Engineer: How does a binder grip a site where acidic side chains sit among aromatic rings, beside a loop with exposed backbone? Burying the oily parts helps, but polar groups that lose their water need new partners.

Analyst: That is the problem this DUF3848 domain-containing protein from Lachnospiraceae poses. Every structure and effect described here is computed by a predictive model, not measured.

Engineer: The target sequence is: MKEHFLDRLYGEYQAFRASVLGCPSAEIFDRCYEIDAVSNFYEILVEKAEVLSEDILGTLLQHKGILSNLYEVWLKKYDSSYSEMQQHVEEEIQKFVKE

The starting minibinder, 81 residues long, is: SRLYARARRHALSLLGVAQWWARESKNPGNRAELERAAEAAQRVLRILSEVPEEEIDLEEVLARLGRYFKKIILIHREDNQ

In silico complex, binder last:
Amino acid sequence: MKEHFLDRLYGEYQAFRASVLGCPSAEIFDRCYEIDAVSNFYEILVEKAEVLSEDILGTLLQHKGILSNLYEVWLKKYDSSYSEMQQHVEEEIQKFVKE
Amino acid sequence: SRLYARARRHALSLLGVAQWWARESKNPGNRAELERAAEAAQRVLRILSEVPEEEIDLEEVLARLGRYFKKIILIHREDNQ
Repeated sequence: MKEHFLDRLYGEYQAFRASVLGCPSAEIFDRCYEIDAVSNFYEILVEKAEVLSEDILGTLLQHKGILSNLYEVWLKKYDSSYSEMQQHVEEEIQKFVKE
Repeated sequence: SRLYARARRHALSLLGVAQWWARESKNPGNRAELERAAEAAQRVLRILSEVPEEEIDLEEVLARLGRYFKKIILIHREDNQ
């Protein structure tokens, strides 16, 4: 379950990277914050996968676009500290589990 | 330090992006917000260059830069809809 989740997450992250690298250089510059934020969320999720239960991982595998959802919801939050990024990931996982 | 380098990179990026998008914005209110973000980035860069690293709350600096980034990203989307 953990390896399957990490493979899916890696695939989403690589698709994101590919979309950025396909942009003109000026547009890539404009996306610097997005690139950093999505990369931080990816790293946080990789670390969390080590401690999440098989039930939670199974639930998360039913939802596509975990990284994009994390980023889009994050943009609307006031707090932008790194410690809040970790809490944000935890909160969004709990929402997915309750669905 | 990693936090210092990240803060400097984010401040440089915010400055460049905010100035560029301000030149393109056709909405005076949005342009003013973009200019405020650019000014905040300049202030951070000045602090990073003039204040000893150990006296800087780098996590607070990164949080402040992030709040400006979130605001101008949403403003830019509005300007381009």

Analyst: The binder meets the target with helices 1 and 3. Each trial is compared with the reference, meaning the best design so far.

Engineer: True or false: R67→Y with L74→K would cost the binder some of its binding.

Analyst: True, much of the predicted binding is lost. On helix 3, R67 hydrogen-bonds to target Y78 and L74 rests against target L75. The variant has no reliable placement. A charge beside that leucine may be unwelcome, but the two substitutions cannot be separated.

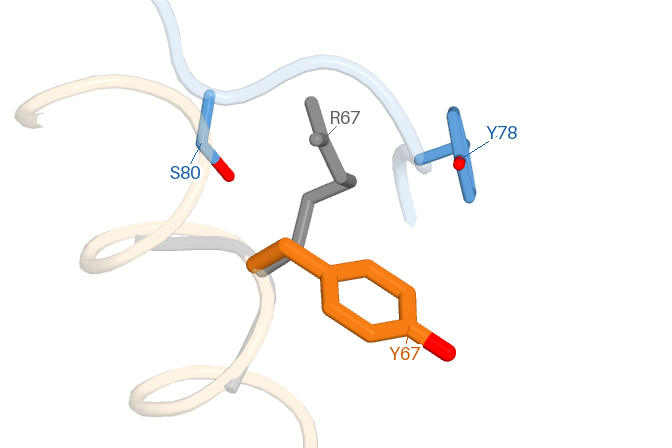
R67→Y overlaid on the reference pose, with the old side chain gray, the new one orange, and target Y78 and S80 blue. In every panel, a dashed line is a polar contact in that particular model; the discussion ignores those that don't recur across predictions.

Engineer: Would W20→K be considered an affinity-maturing change?

Analyst: Yes, predicted affinity rises greatly. The tryptophan on helix 1 has no lasting target contact, whereas lysine forms a salt bridge with target D30. A flexible, positive side chain probably suits that acidic spot. This variant becomes the reference.

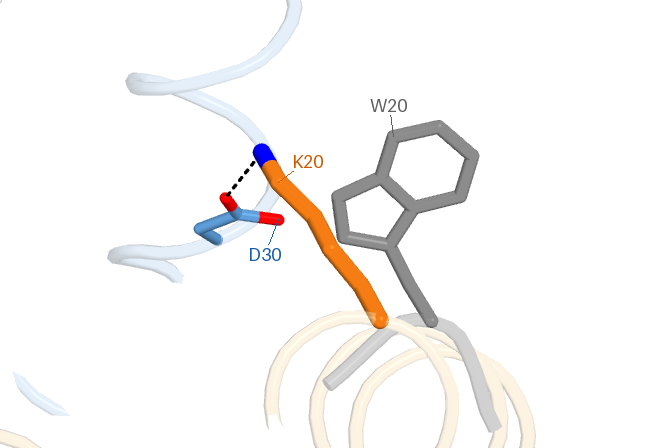
W20→K beside target D30.

Engineer: Do G16→F, A63→S, F69→W and R77→K together reduce affinity?

Analyst: No, they are predicted to raise it, and all four carry forward. On helix 1, F16 reaches target F29, where glycine had no steady contact. On helix 3, W69 keeps target Y33 and adds C32, S63 trades a backbone hydrogen bond with target S80 for contact with S81, and binder K77 keeps the salt bridge to target E72. Broader nonpolar contact may help, though no single substitution can take the credit.

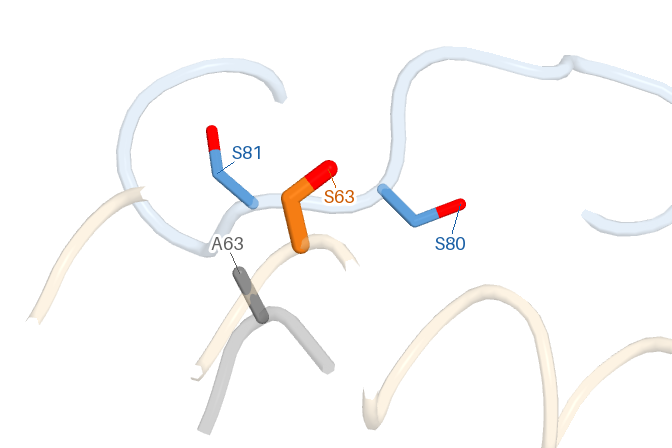
A63→S with target S80 and S81.

Engineer: What would you expect from L62→S and K77→R in the binder?

Analyst: Expect stronger binding, probably. Binder position 62 only grazes target S80 with either side chain, and the restored arginine pairs with target E72 just as lysine does, so the local contacts don't explain the gain. Elsewhere, binder R6 gains a salt bridge to target D36, and binder E59 a hydrogen bond to target S81. This is the new reference.

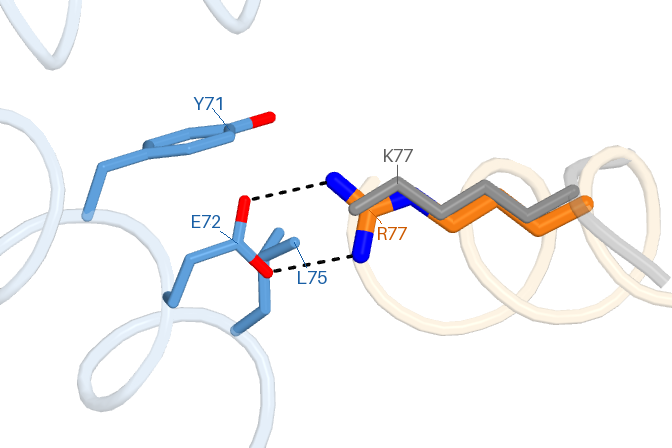
Binder K77→R with target Y71, E72 and L75.

Engineer: Do F16→L, K20→H, E59→D and K70→G make the association less stable?

Analyst: Yes, far less stable in the prediction, with no dependable pose. In the reference, K70 on helix 3 hydrogen-bonds to the backbone of target W74, K77 and D79, and also to S80. Glycine has no side chain to do that. The other substitutions disturb the partners of target F29, D30 and S81, so the blame may be shared.

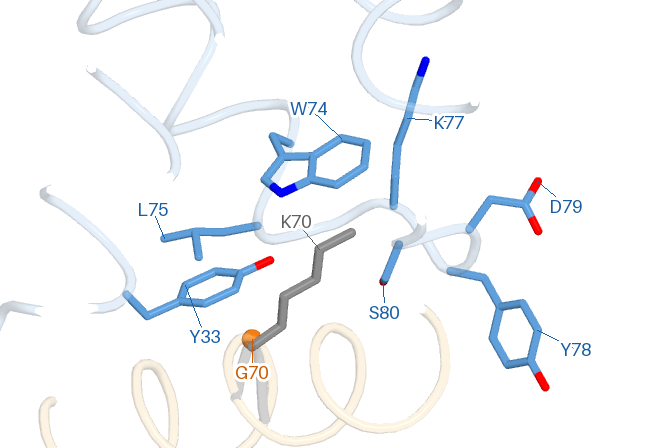
K70→G overlaid on the reference pose, with target W74, K77, D79 and S80.

Engineer: True or false: R6→T, K20→N, G66→Q and K70→V would cost binding.

Analyst: True, the predicted loss is large, and no convincing complex emerges. Binder R6 and K20 give up the charges that pair with target D36 and D30, and valine cannot supply lysine's hydrogen bonds. Glutamine also adds bulk where glycine just brushes target Y33 and S80. Any of these could contribute.

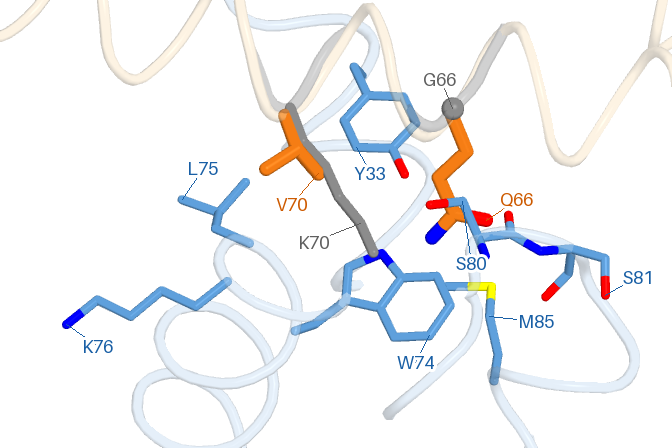
K70→V and G66→Q overlaid on the reference pose, near target Y33, W74 and S80.

Engineer: Would K20→Y with S63→L mature affinity?

Analyst: No, predicted affinity erodes sharply. Tyrosine still touches target D30 but loses the salt bridge, while leucine contacts target D79 instead of S81. Binder S13 also loses contact with target F29. The result fits a preference for positive charge at binder position 20, although placing leucine against an aspartate may hurt too.

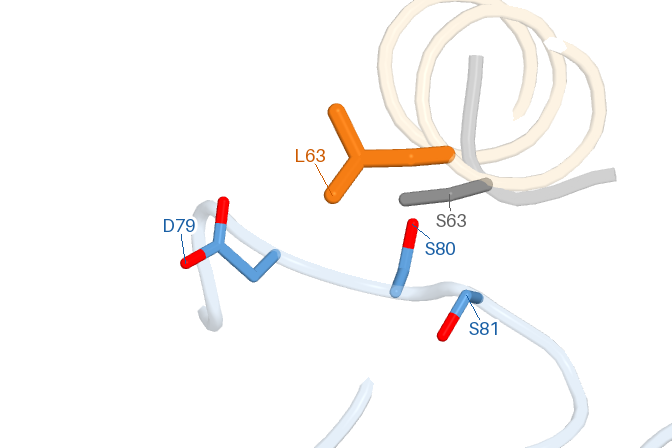
S63→L with target D79, S80 and S81.

Engineer: Does K70→R alone reduce affinity?

Analyst: Yes, the computed reduction is large. Arginine touches more of the target and still bonds to its backbone, but lysine's hydrogen bond to target S80 disappears. So does the one from binder E59 to target S81, and helix 1 loses some packing, although binder R67 gains a salt bridge to target D79. My inference is that the loop fits lysine's compact ammonium better than a broad guanidinium of the same charge.

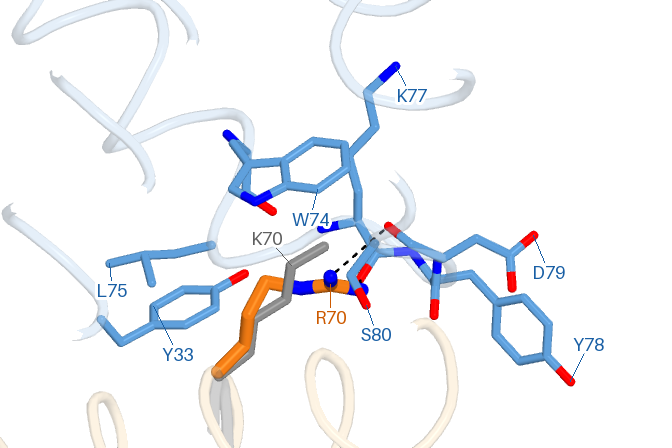
K70→R with target Y33, W74, L75 and K77 through S80.

Engineer: What would you expect from G66→H with K70→M?

Analyst: Expect much weaker binding, with no trustworthy pose. Methionine could mimic the lysine stem that lies against target W74 and L75, but it cannot donate hydrogen bonds to the loop. Histidine may also crowd target Y33 and S80, which glycine scarcely meets.

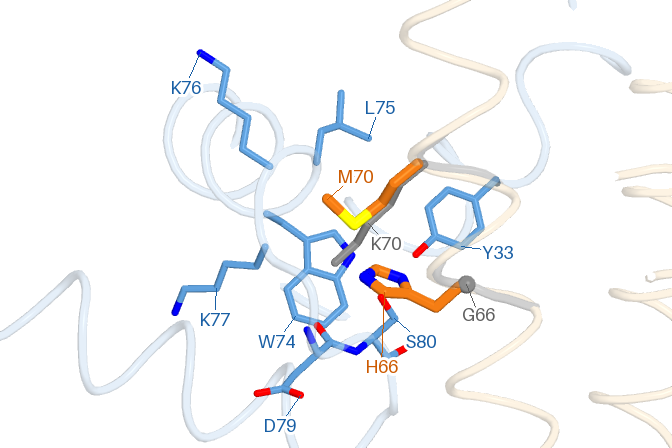
K70→M and G66→H overlaid on the reference pose, near target Y33, W74, L75 and S80.

Engineer: Do E59→L and I73→A make the association less stable?

Analyst: Yes, the modelled association is far less stable, and its geometry is uncertain. Both positions lie on helix 3. Leucine cannot keep glutamate's hydrogen bond to target S81, and alanine lacks the bulk that isoleucine sets against target Y33 and L75. Either loss might matter.

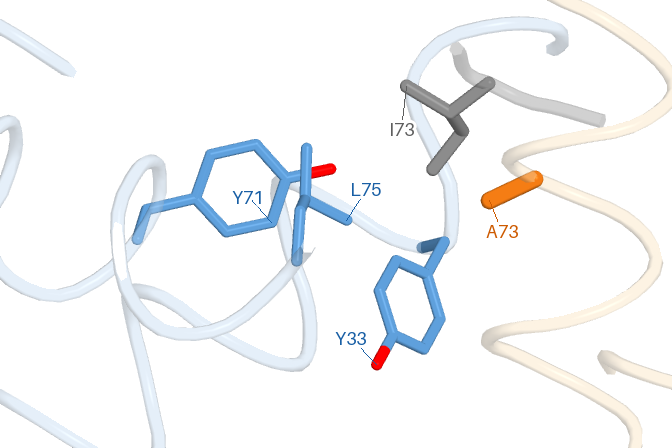
I73→A with target Y33, Y71 and L75.

Engineer: True or false: W69→V with I73→Y would cost binding.

Analyst: True, predicted binding falls steeply, and the binder finds no clear position. In the reference, W69 covers target C32 and Y33, and I73 continues that cover toward target L75. Shrinking one while making the other larger and more polar plausibly spoils the fit.

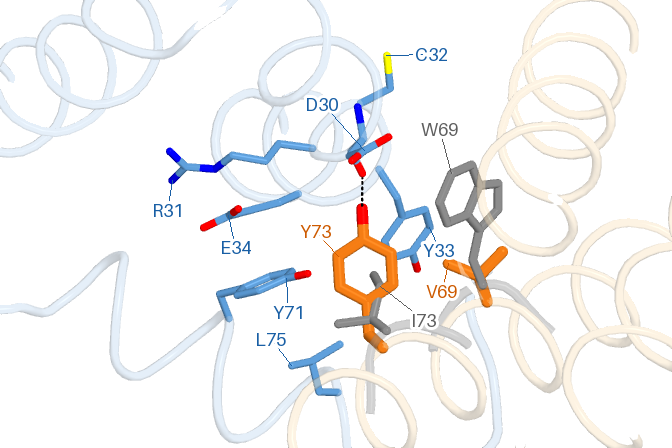
I73→Y and W69→V with target C32, Y33 and L75.

Engineer: Would R67→T count as affinity maturation?

Analyst: No, it erodes predicted affinity. Arginine lies against target Y78, whereas threonine hydrogen-bonds to that residue's backbone. The new bond apparently does not repay the loss of a long, positive side chain beside the tyrosine.

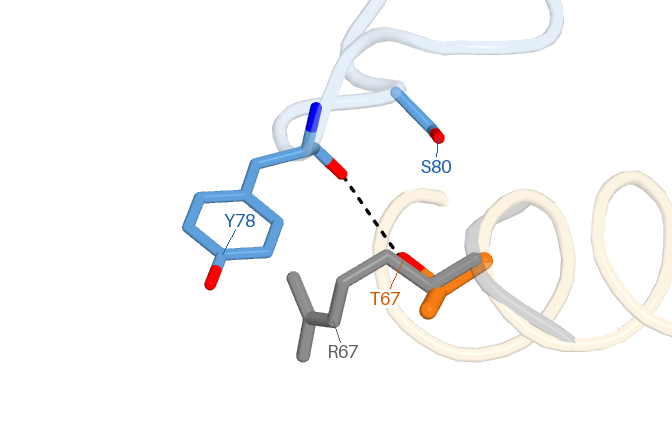
R67→T with target Y78 and S80.

Engineer: Does H10→Y reduce affinity?

Analyst: No, predicted affinity stays about level. On helix 1, both side chains touch target Y33 and hydrogen-bond to D36, so tyrosine seems to do the same job. Its extra packing against D36 brings no clear benefit, and the reference keeps histidine.

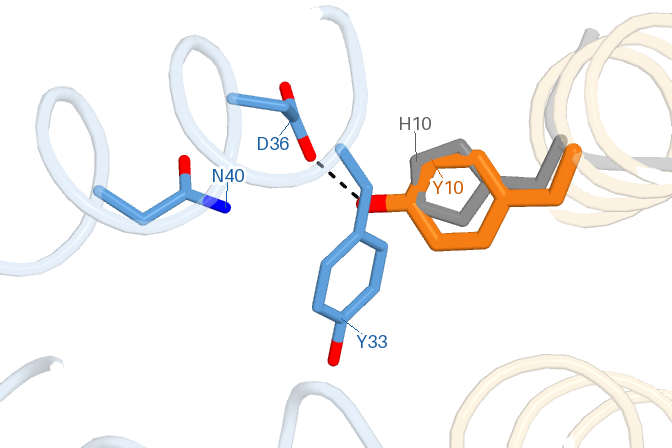
H10→Y with target Y33, D36 and N40.

Engineer: What would you expect from F16→H, S63→L, R67→Y and I73→F?

Analyst: Expect far weaker binding. The original residues meet target F29, S81, Y78 and the Y33–L75 patch, respectively, but the new arrangement is too uncertain to read. Phenylalanine may fit isoleucine's space poorly despite being nonpolar, though this trial cannot single it out.

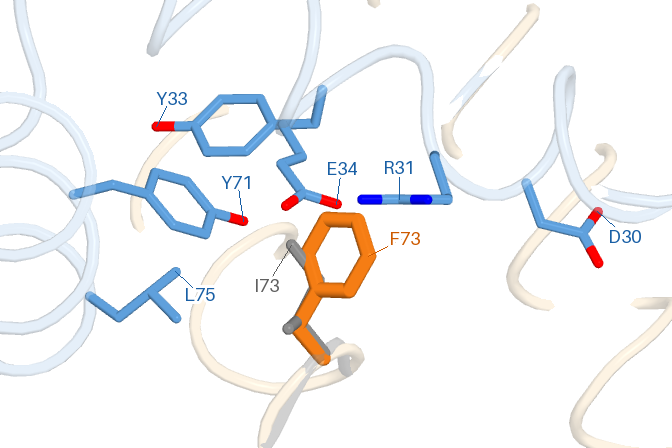
I73→F overlaid on the reference pose, near target Y33, Y71 and L75.

Engineer: Do H10→A, S13→E, F16→E and R43→A destabilize the association?

Analyst: No, computed stability is about the same, and the reference stands. A10 loses histidine's contacts with target Y33 and D36. Both glutamates keep contact with target F29, and E13 adds target C32. Position 43, on helix 2, has no steady partner either way. Elsewhere, binder R6, E59 and K70 lose their bonds to target D36, S81 and S80, while binder S63 gains a backbone bond to target S80 and K70 gains contact with target Y33. Those lost bonds therefore look dispensable here, so the missing S80 bond alone is unlikely to explain K70→R.

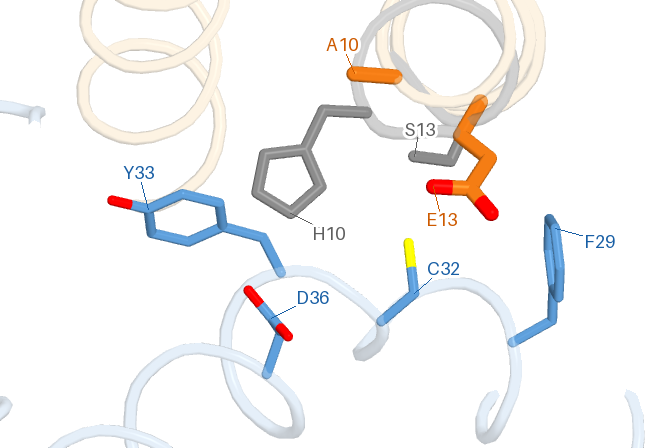
S13→E and H10→A with target F29, C32, Y33 and D36.

Engineer: True or false: R6→E, S63→N, R67→K and K70→E would cost binding.

Analyst: True, a large loss is predicted, without a credible pose. Glutamates would face target D36 from position 6 and the loop's carbonyl oxygens from position 70, probably turning attraction into repulsion. The effects of the milder substitutions beside target S81 and Y78 cannot be separated out.

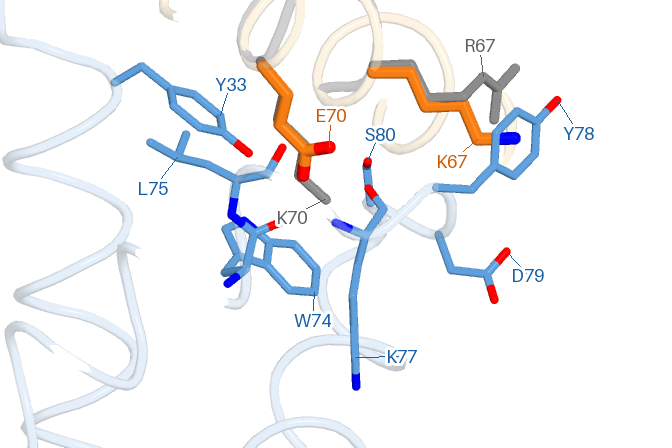
K70→E and R67→K overlaid on the reference pose, with target W74 and K77 through S80.

Engineer: Would S13→D, V17→E, K70→W and R77→K mature the binder's affinity?

Analyst: No, predicted affinity drops heavily, and the placement is unresolved. Tryptophan is unlikely to reproduce lysine's bonds to the loop. The new acids replace residues touching target F29, and E17 could repel target D30. Binder K77 pairs with target E72 in an earlier trial, making it a less obvious suspect.

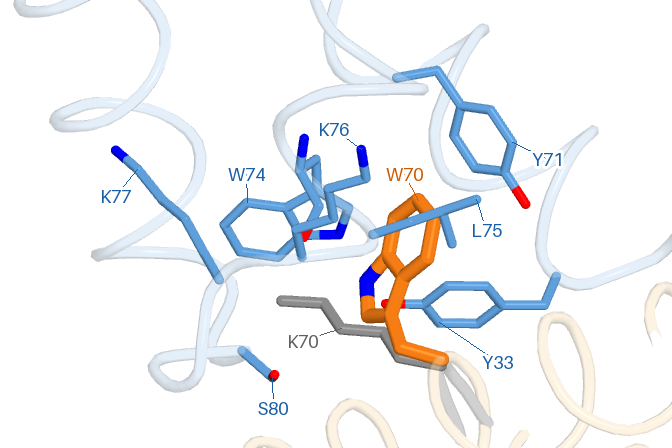
K70→W overlaid on the reference pose, near target Y33, W74, L75 and S80.

Engineer: Which design ranks highest overall?

Analyst: The one carrying G16→F, W20→K, L62→S, A63→S and F69→W. It ranks far above the start, and its interface is confidently predicted. Its sequence is: SRLYARARRHALSLLFVAQKWARESKNPGNRAELERAAEAAQRVLRILSEVPEEEIDLEEVSSRLGRYWKKIILIHREDNQ

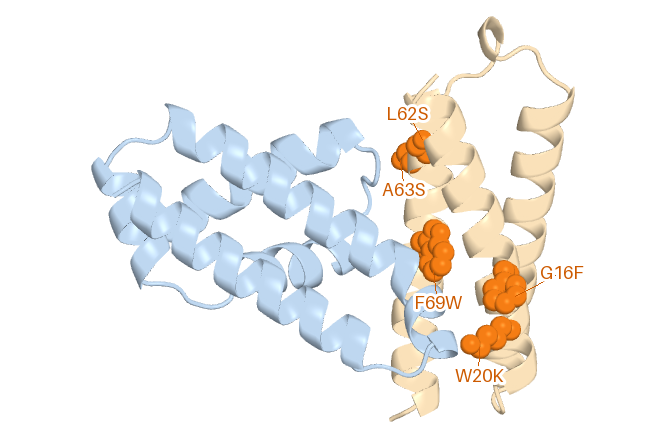
The final complex, with the target pale blue, the binder pale orange, and side chains that differ from the start as orange spheres.

Engineer: So what does this target want from a binder?

Analyst: The predictions most clearly favor two binder lysines: K20 to pair with target D30, and K70 to donate hydrogen bonds to the backbone of target W74, K77 and D79. They also favor arginine over threonine at binder position 67, against target Y78. Single substitutions support all three.

Evidence from combined substitutions is less certain, but it favors a large aromatic at binder position 69 and isoleucine at 73 over target Y33, leucine at 74 against target L75, and a small residue at 63 beside the loop. The best design also keeps R77 opposite target E72. Binder positions 10, 13 and 16 appear more forgiving.

The predictions argue against aromatics at binder position 20, against resizing the side chain at 73, and above all against replacing K70, even with arginine.